Mutating a minibinder against a Strongyloidea C-type lectin domain-containing protein

The target is a C-type lectin domain-containing protein from Strongyloidea.

Target sequence: MLWSVRPTILVDLMIYVISYLDASAQCLNDGGRLASIHNAFTNGLIQDLAEKSGTLIWLGLRCPDADPNNCRWDDGMGAPAPYNAFYPGNPSGIGKCVLMMISGPADGKWITGDCDNMQIGFACQMNAKGQFIAANYLLI

Starting binder: KRLRYALQDAEPGEIAIAIEYDEEKGTLTVKLGYILDDDEAVEKEIVFDLPNLGTEEVVIEFTATFTLPDGTTVKQDVELVVPLD

Predicted starting complex, target first:
Amino acid sequence: MLWSVRPTILVDLMIYVISYLDASAQCLNDGGRLASIHNAFTNGLIQDLAEKSGTLIWLGLRCPDADPNNCRWDDGMGAPAPYNAFYPGNPSGIGKCVLMMISGPADGKWITGDCDNMQIGFACQMNAKGQFIAANYLLI
Amino acid sequence: KRLRYALQDAEPGEIAIAIEYDEEKGTLTVKLGYILDDDEAVEKEIVFDLPNLGTEEVVIEFTATFTLPDGTTVKQDVELVVPLD
């Protein structure tokens, strides 16, 4: 059976560094939100982009305490369950915003960090209007 | 500067597909995953040489074949429509 597919979800990894709230606001301004991750395949895609970028990145997940069941995706889909990629000991209960590590034993895993004082890159997720290959790719 | 992929995500038992274009190399990288469960997928990568990918819509046809952990084979004929401006 032939499967005809047009991938319409864009995930942009932004390399300029800002706080969590500013990153969330920027994604909203661009018509999307900070990225949500619901399976290992998508986590690996974002990990690949983050590693290529050389920066830690904010994800669209916030955790009020060390219980992962109290974390909430910014898109309203609830807790990161059944899938999460927390590095052991995370969420830590110290930082409340979730980021992806890009090196060492935690590479591709999620840790919590200081929402206000950490300034790192971020991933935005949005729906394309059928324009995957934007001018930015062609000019870069 | 930003890095980007376009995605069709999937549920367990379905195929996810992601595409990236490298303007310097003129290559379209297609990553596929047959989703086994939330924690596991059988992954494939196919690279197409598409220099000067322009403003017209591009359609790419191929067959994706996955060998699952139980030894069974899943084949899927794909018509990938690359979204352009």
């Amino acid at each position: 059976m032939l499967w005809s597919v047009r991938p319409t979800i864009l995930v942009d990894l932004m390399i300029y560094v800002i706080s969590y709230l500013d990153a969330s606001a920027q994604c909203l301004n661009d018509g999307g939100r900070l990225a949500s991750i619901h399976n290992a395949f998508t986590n690996g895609l974002i990990q690949d982009l983050a590693e290529k970028s050389g920066t830690l990145i904010w994800l669209g997940l916030r955790c009020p305490d060390a219980d992962p069941n109290n974390c909430r995706w910014d898109d309203g889909m609830g807790a990161p369950a059944p899938y999460n990629a927390f590095y052991p000991g995370n969420p830590s209960g110290i930082g409340k915003c979730v980021l992806m590590m890009i090196s060492g034993p935690a590479d591709g895993k999620w840790i919590t960090g200081d929402c206000d004082n950490m300034q790192i890159g971020f991933a935005c997720q949005m729906n394309a209007k059928g324009q995957f290959i934007a001018a930015n790719y062609l000019l870069i | 500067k930003r890095l980007r992929y376009a995605l069709q995500d999937a549920e367990p038992g379905e195929i996810a597909i992601a595409i990236e274009y490298d303007e310097e190399k003129g290559t379209l990288t297609v990553k596929l995953g047959y989703i086994l469960d939330d924690d596991e997928a059988v992954e494939k990568e196919i690279v197409f040489d598409l220099p000067n990918l322009g403003t017209e819509e591009v359609v790419i046809e191929f067959t994706a074949t996955f060998t699952l952990p139980d030894g069974t084979t899943v084949k899927q004929d794909v018509e990938l429509v690359v979204p352009l401006d």

Every structure and outcome here is a computed prediction, not a laboratory measurement.

1. We begin with Leu7Tyr, in the binder's first strand, where leucine shares a backbone hydrogen bond with target Ile9. Carrying this mutation, the modelled complex appears less stable than the starting one. Tyrosine keeps the bond and touches target Ile9, Val11, Thr42 and Leu45, but the binder shifts and its Tyr5 leaves target Val11 and Ile46. The ring may be too bulky here.

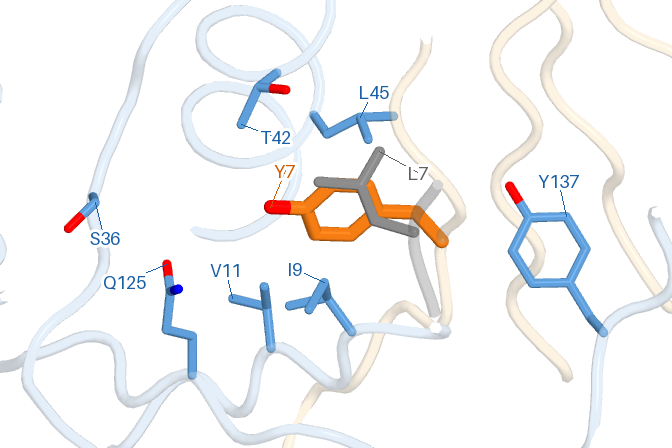
Leu7Tyr near target Ile9, Val11, Thr42 and Leu45, with the old side chain gray, the new one orange and target residues blue. Only one of the repeated predictions is pictured each time, with dashes for its possible hydrogen bonds; the discussion ignores those that don't recur across predictions.

2. Asp39Gly replaces an aspartate that only grazes target Ala40 and Tyr83. The result for predicted binding is a large gain over the starting design, and we carry the mutation forward. Glycine forms a backbone hydrogen bond with target Ala40, probably because its flexibility and lack of a side chain let the backbones meet.

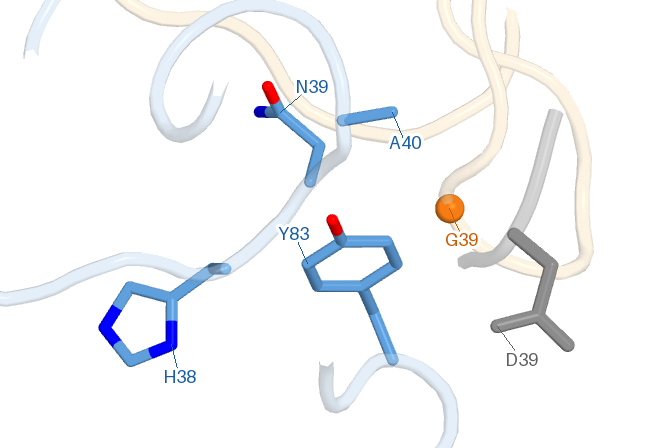
Asp39Gly beside target His38, Asn39, Ala40 and Tyr83.

3. Glu57Pro changes a loop residue with no lasting target contact in the best design so far. With it, the predicted association seems to hold. Proline makes no lasting contact either, which may explain the tie. Variants that tie are not carried forward.

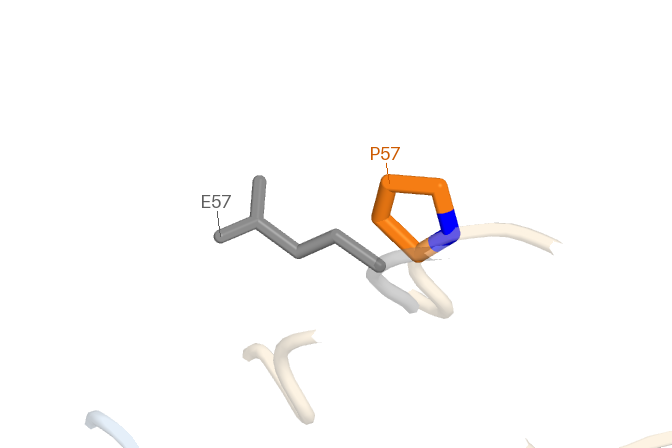
Glu57Pro, with no target residue close enough to draw.

4. In Lys1Pro/Arg4Ser/Leu80Phe, the original lysine has no steady partner, the arginine touches target Leu10 and forms a salt bridge with Asp12, and the leucine meets target Phe132. The modelled interaction loses strength against the best design so far. The binder shifts, phenylalanine meets target Val5, and serine touches Asp12 without pairing charges. The lost bridge may contribute, although binder Arg2 forms a replacement.

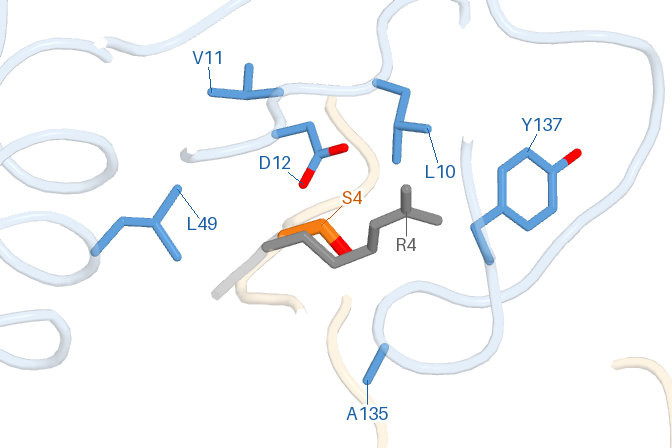
Arg4Ser near target Leu10, Val11 and Asp12.

5. Next is Tyr5Phe/Ile19Leu/Ala41Tyr. On the target, the original tyrosine touches Leu45 and Leu49 and hydrogen-bonds to Asp48, isoleucine meets Phe132, and alanine meets Phe41. The modelled complex appears about as stable as with the best design so far. Phenylalanine trades the Asp48 bond for contact with target Val11 and Ile46, leucine meets target Pro7, and the new tyrosine adds target Ala40. Gains and losses may cancel.

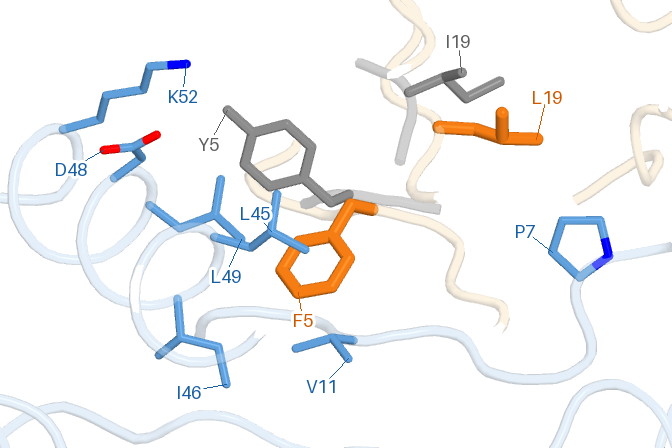
Tyr5Phe/Ile19Leu with target Pro7, Val11, Leu45, Ile46 and Leu49.

6. Gln8His/Ile17Leu/Glu20Arg replaces a glutamine bonded to the backbone of target Arg6 and Phe132, an isoleucine against Phe132, and a glutamate paired with target Lys52 but close to Asp48. Predicted binding shows a gain over the best design so far, and we keep all three mutations. Histidine lies against target Trp3, Val5 and Pro7, leucine reaches Trp3, and arginine hardly engages. Closer fit to the target's N-terminal strand or relief of repulsion from Asp48 could each contribute.

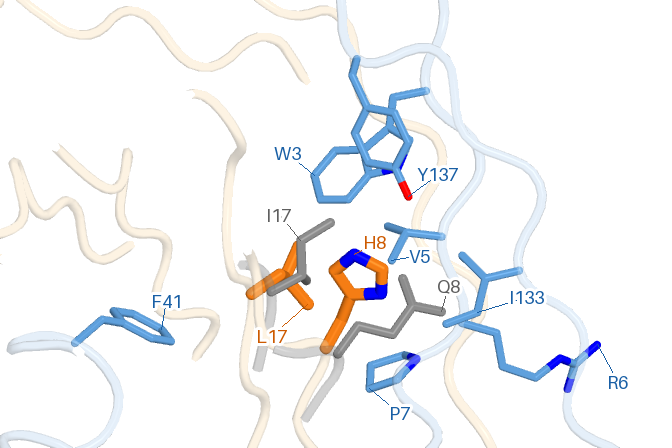
Gln8His/Ile17Leu near target Trp3, Val5, Arg6 and Pro7.

7. Arg4Tyr/His8Ile/Glu14Trp changes the arginine paired with target Asp12, the histidine against target Trp3, Val5 and Pro7, and a glutamate without steady contacts. The predicted association seems to deteriorate. Tyrosine retains only target Leu10, isoleucine only Trp3, and tryptophan finds no partner. Both the missing salt bridge and the reduced packing are plausible causes.

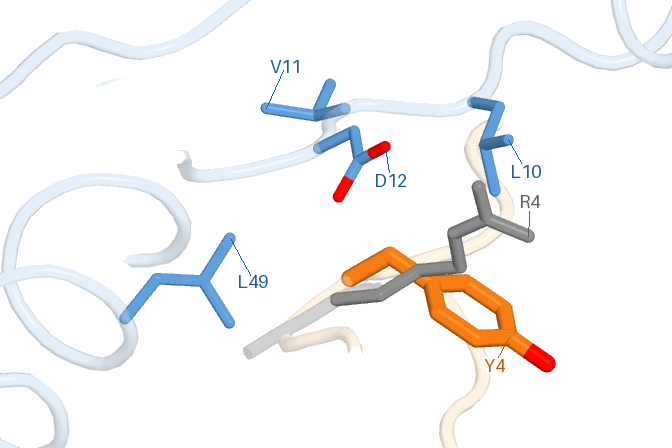
Arg4Tyr beside target Leu10, Val11 and Asp12.

8. His8Arg/Asp9Met/Ile35Thr alters that same histidine, an aspartate hydrogen-bonded to target Asn39 and Thr42, and an isoleucine touching Asn39. The computed interaction loses strength against the best design so far. Arginine keeps target Trp3 and Val5 but loses Pro7, methionine exchanges the hydrogen bonds for contact with target Ile9, and threonine still meets Asn39. These contacts single out no one cause.

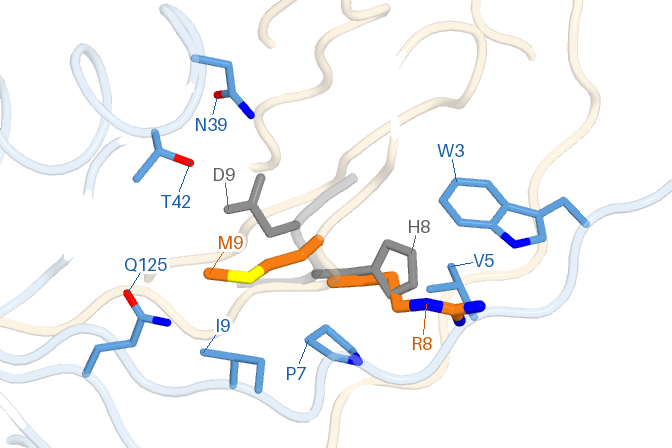
His8Arg/Asp9Met with target Trp3, Val5, Pro7, Ile9, Asn39 and Thr42.

9. Ala18Gly/Ile19Val/Asp38Asn changes an alanine against target Phe41 and Leu45, an isoleucine on target Pro7, and an aspartate skimming target Pro82 and Tyr83. The modelled complex appears about as stable as with the best design so far. All three replacements only brush those partners. Perhaps the lost packing is minor, or a new salt bridge from binder Lys31 to target Asp48 compensates.

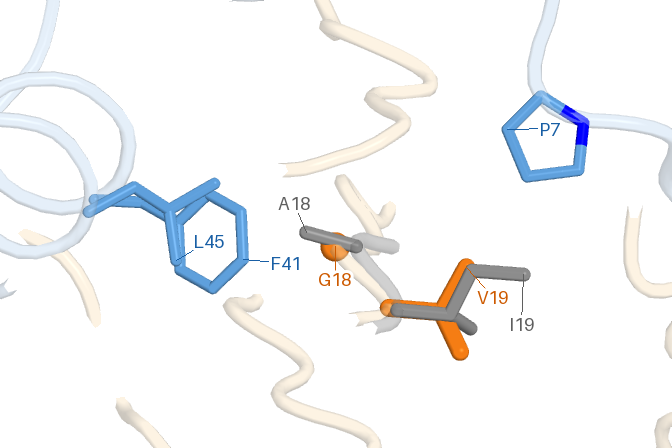
Ala18Gly/Ile19Val near target Pro7, Phe41 and Leu45.

10. His8Thr/Asp9Gln/Glu79Lys revisits the histidine and aspartate of variant 8, along with a glutamate hydrogen-bonded to target Ser4. For predicted binding, the result is rough parity with the best design so far. Threonine touches target Pro7 and glutamine target Ile9. Lysine loses the Ser4 bond but preserves backbone bonds to target Trp3 and Val5, suggesting that strand pairing matters more here than the side chain.

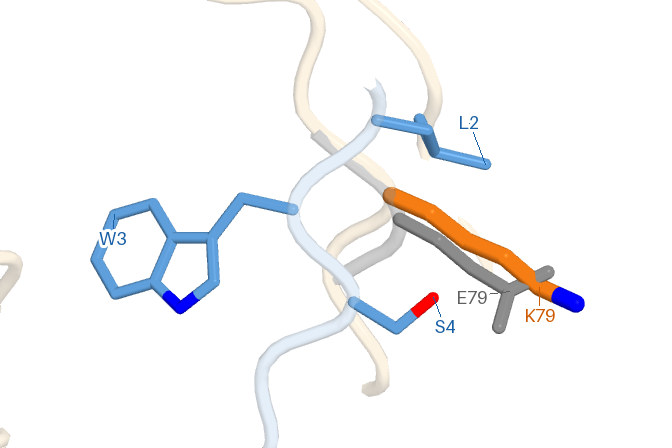
Glu79Lys beside target Leu2, Trp3 and Ser4.

11. Leu17Gly removes a side chain resting on target Trp3. With this mutation, the predicted association seems to deteriorate. Glycine scarcely reaches Trp3, binder Ile19 leaves target Pro7, and binder Glu57 loses a salt bridge to target Arg6. Leucine probably both covers the tryptophan and steadies the binder's second strand.

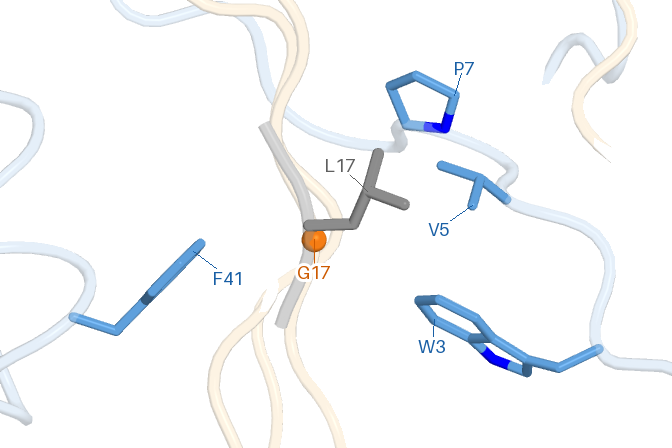
Leu17Gly with target Trp3, Val5, Pro7 and Phe41.

12. Asp9Leu/Glu43Asp/Lys75Arg replaces the aspartate bonded to target Asn39 and Thr42, a glutamate against target Phe41, and a lysine with no lasting contact. The modelled interaction roughly keeps the strength of the best design so far. Leucine meets target Ile9, the new aspartate grazes Phe41, and arginine stays unengaged. Nonpolar contact may substitute for the hydrogen bonds at binder position 9.

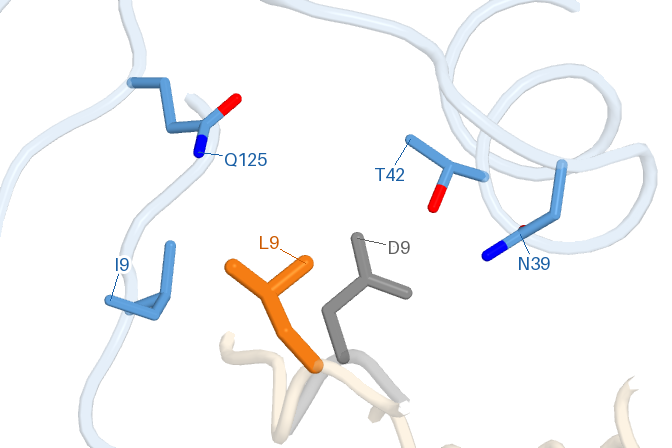
Asp9Leu near target Ile9, Asn39 and Thr42.

13. Leu17Pro returns to the leucine on target Trp3. Carrying it, the modelled complex appears less stable than with the best design so far. Proline touches target Trp3 and Val5, yet binder His8 loses Trp3 and binder Leu7 loses target Phe41. With its constrained backbone and no amide hydrogen, proline probably distorts the strand.

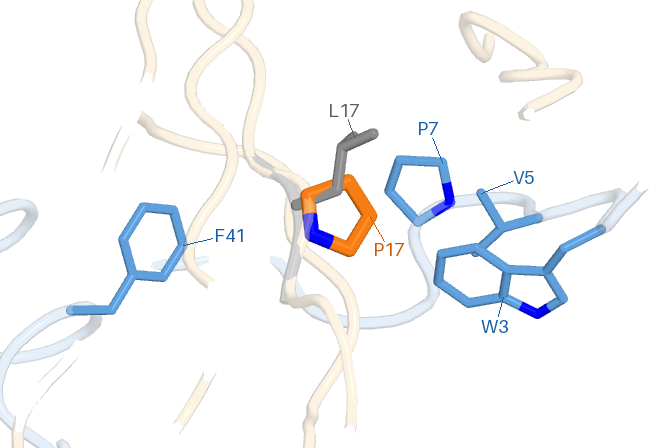
Leu17Pro with target Trp3, Val5, Pro7 and Phe41.

14. Tyr5Phe now comes alone, removing the hydroxyl from a residue that bonds to target Asp48 and touches Leu45 and Leu49. Predicted binding is about level with the best design so far. Phenylalanine keeps both leucines and adds target Val11 and Ile46, so the ring seems to matter more than the hydroxyl.

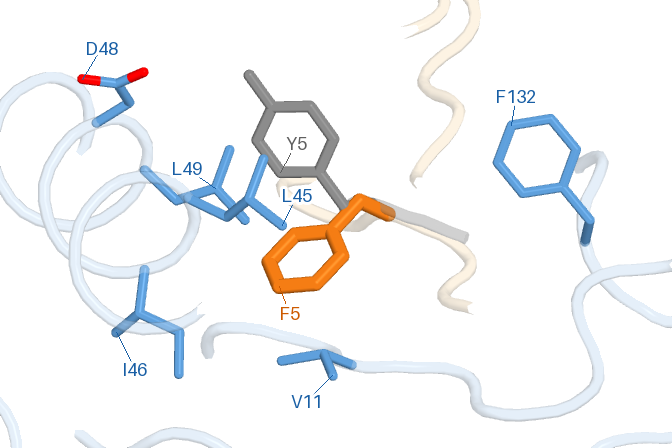
Tyr5Phe among target Val11, Leu45, Ile46, Asp48 and Leu49.

15. Tyr5Lys/His8Phe/Glu57Pro changes that tyrosine, the histidine on target Trp3, Val5 and Pro7, and the glutamate now paired with target Arg6. The predicted association seems to deteriorate sharply. The binder shifts, the lysine side chain touches only target Leu49, phenylalanine moves to target Thr8 and Ile133, and the salt bridge disappears. A charge replacing a ring on a nonpolar patch is a likely contributor, though it is not tested alone.

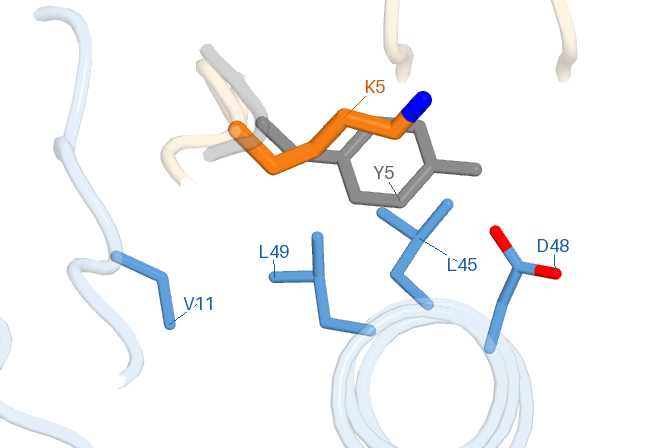
Tyr5Lys near target Val11, Leu45, Asp48 and Leu49.

16. Tyr5Glu/Leu17Ala/Lys75Glu replaces the same tyrosine, the leucine on target Trp3, and the unengaged lysine. The computed interaction loses strength against the best design so far. The side chain of binder Glu5 retains only target Leu45, while binder positions 8, 15, 17 and 78 all lose Trp3. Reduced nonpolar cover at both sites probably contributes.

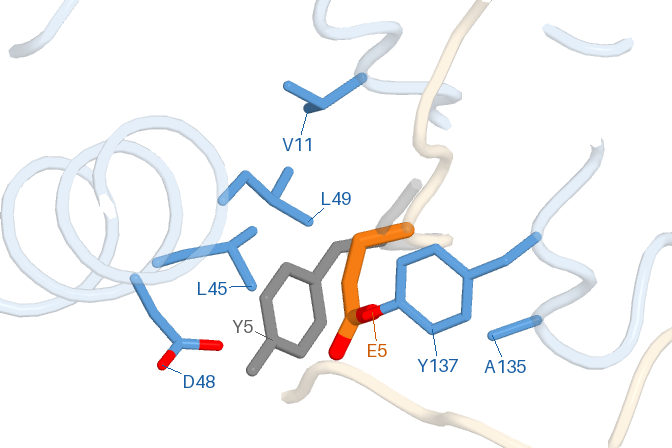
Tyr5Glu near target Val11, Leu45, Asp48 and Leu49.

17. Ala18Glu/Ala41Leu/Val74Lys changes an alanine against target Phe41 and Leu45, another against Phe41, and a valine without steady target contact. The modelled complex appears far less stable than with the best design so far. Glutamate loses Leu45, leucine adds target Ala40, and lysine finds no partner. Since binder position 41 accepted tyrosine earlier, I suspect the charge crowded against the target helix at binder position 18, although Val74Lys could also disturb the binder's fold.

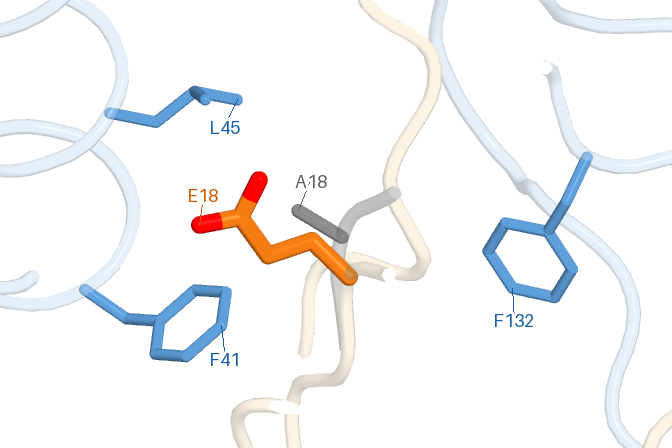
Ala18Glu with target Phe41, Leu45 and Phe132.

18. His8Phe on its own replaces the ring lying against target Trp3, Val5 and Pro7. The result for predicted binding is near parity with the best design so far. Phenylalanine keeps Trp3 and Val5, suggesting that histidine's polarity is dispensable and that this mutation alone does not explain variant 15.

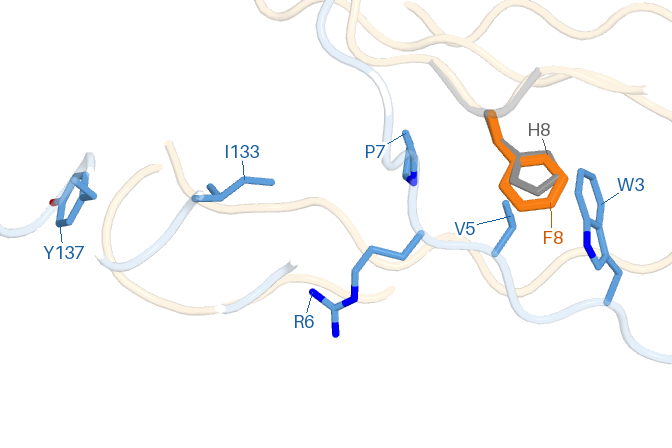
His8Phe near target Trp3, Val5, Arg6 and Pro7.

19. Tyr5Phe/Glu43Ile/Glu79Ser alters the tyrosine bonded to target Asp48 and the glutamates touching target Phe41 and Ser4, respectively. The modelled interaction roughly keeps the strength of the best design so far. Phenylalanine again fills the nonpolar patch, isoleucine retains Phe41, and serine preserves the backbone bonds to target Trp3 and Val5. Those surviving contacts apparently suffice.

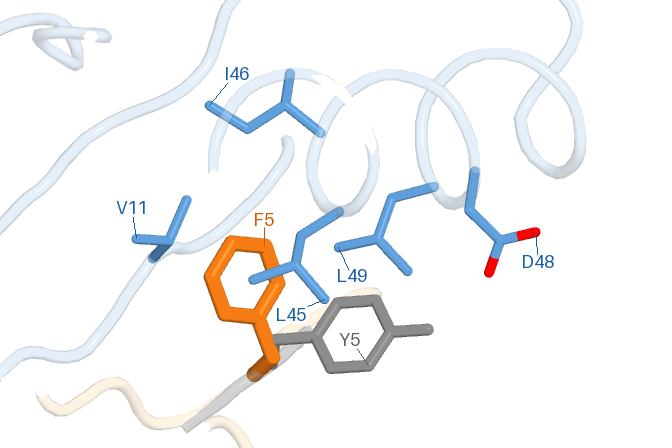
Tyr5Phe among target Val11, Leu45, Ile46, Asp48 and Leu49.

The best design overall comes from variant 6. It carries Gln8His/Ile17Leu/Glu20Arg/Asp39Gly and is predicted to bind far better than the starting design, through a confidently modelled interface.

Final binder: KRLRYALHDAEPGEIALAIRYDEEKGTLTVKLGYILDDGEAVEKEIVFDLPNLGTEEVVIEFTATFTLPDGTTVKQDVELVVPLD

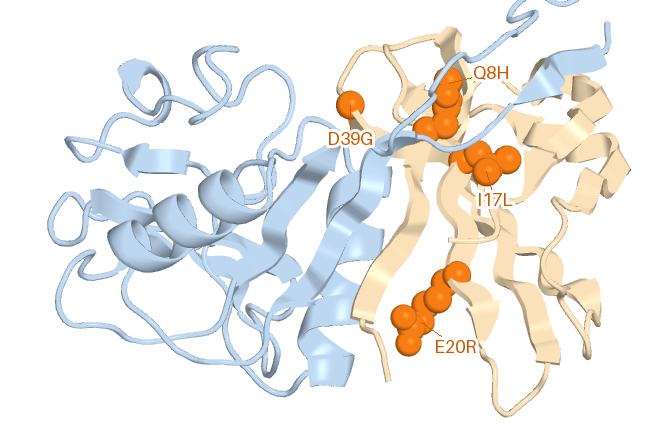
The whole final complex, with the target pale blue, the binder pale orange and side chains that differ from the start as orange spheres.

So what does this target want? The predictions favor backbone pairing: binder positions 3, 5 and 7 along the target strand from Thr8 to Leu13, and binder positions 77, 79 and 81 along target Trp3 and Val5. Glycine at binder position 39 adds a backbone bond to target Ala40 and gives the only gain traced to a single mutation.

Among the binder's side chains, they favor tyrosine or phenylalanine at 5 against target Leu45 and Leu49, leucine at 7, and leucine at 17 on target Trp3. Histidine and phenylalanine both suit position 8. Less certainly, because the evidence comes from combined mutations, they favor a small residue at 18 and arginine at 4 opposite target Asp12. Binder positions 9, 43 and 79 tolerate varied side chains.

They disfavor tyrosine at binder position 7, glycine or proline at 17, and probably charged residues at 5 and 18, where the binder meets the nonpolar face of the target's helix.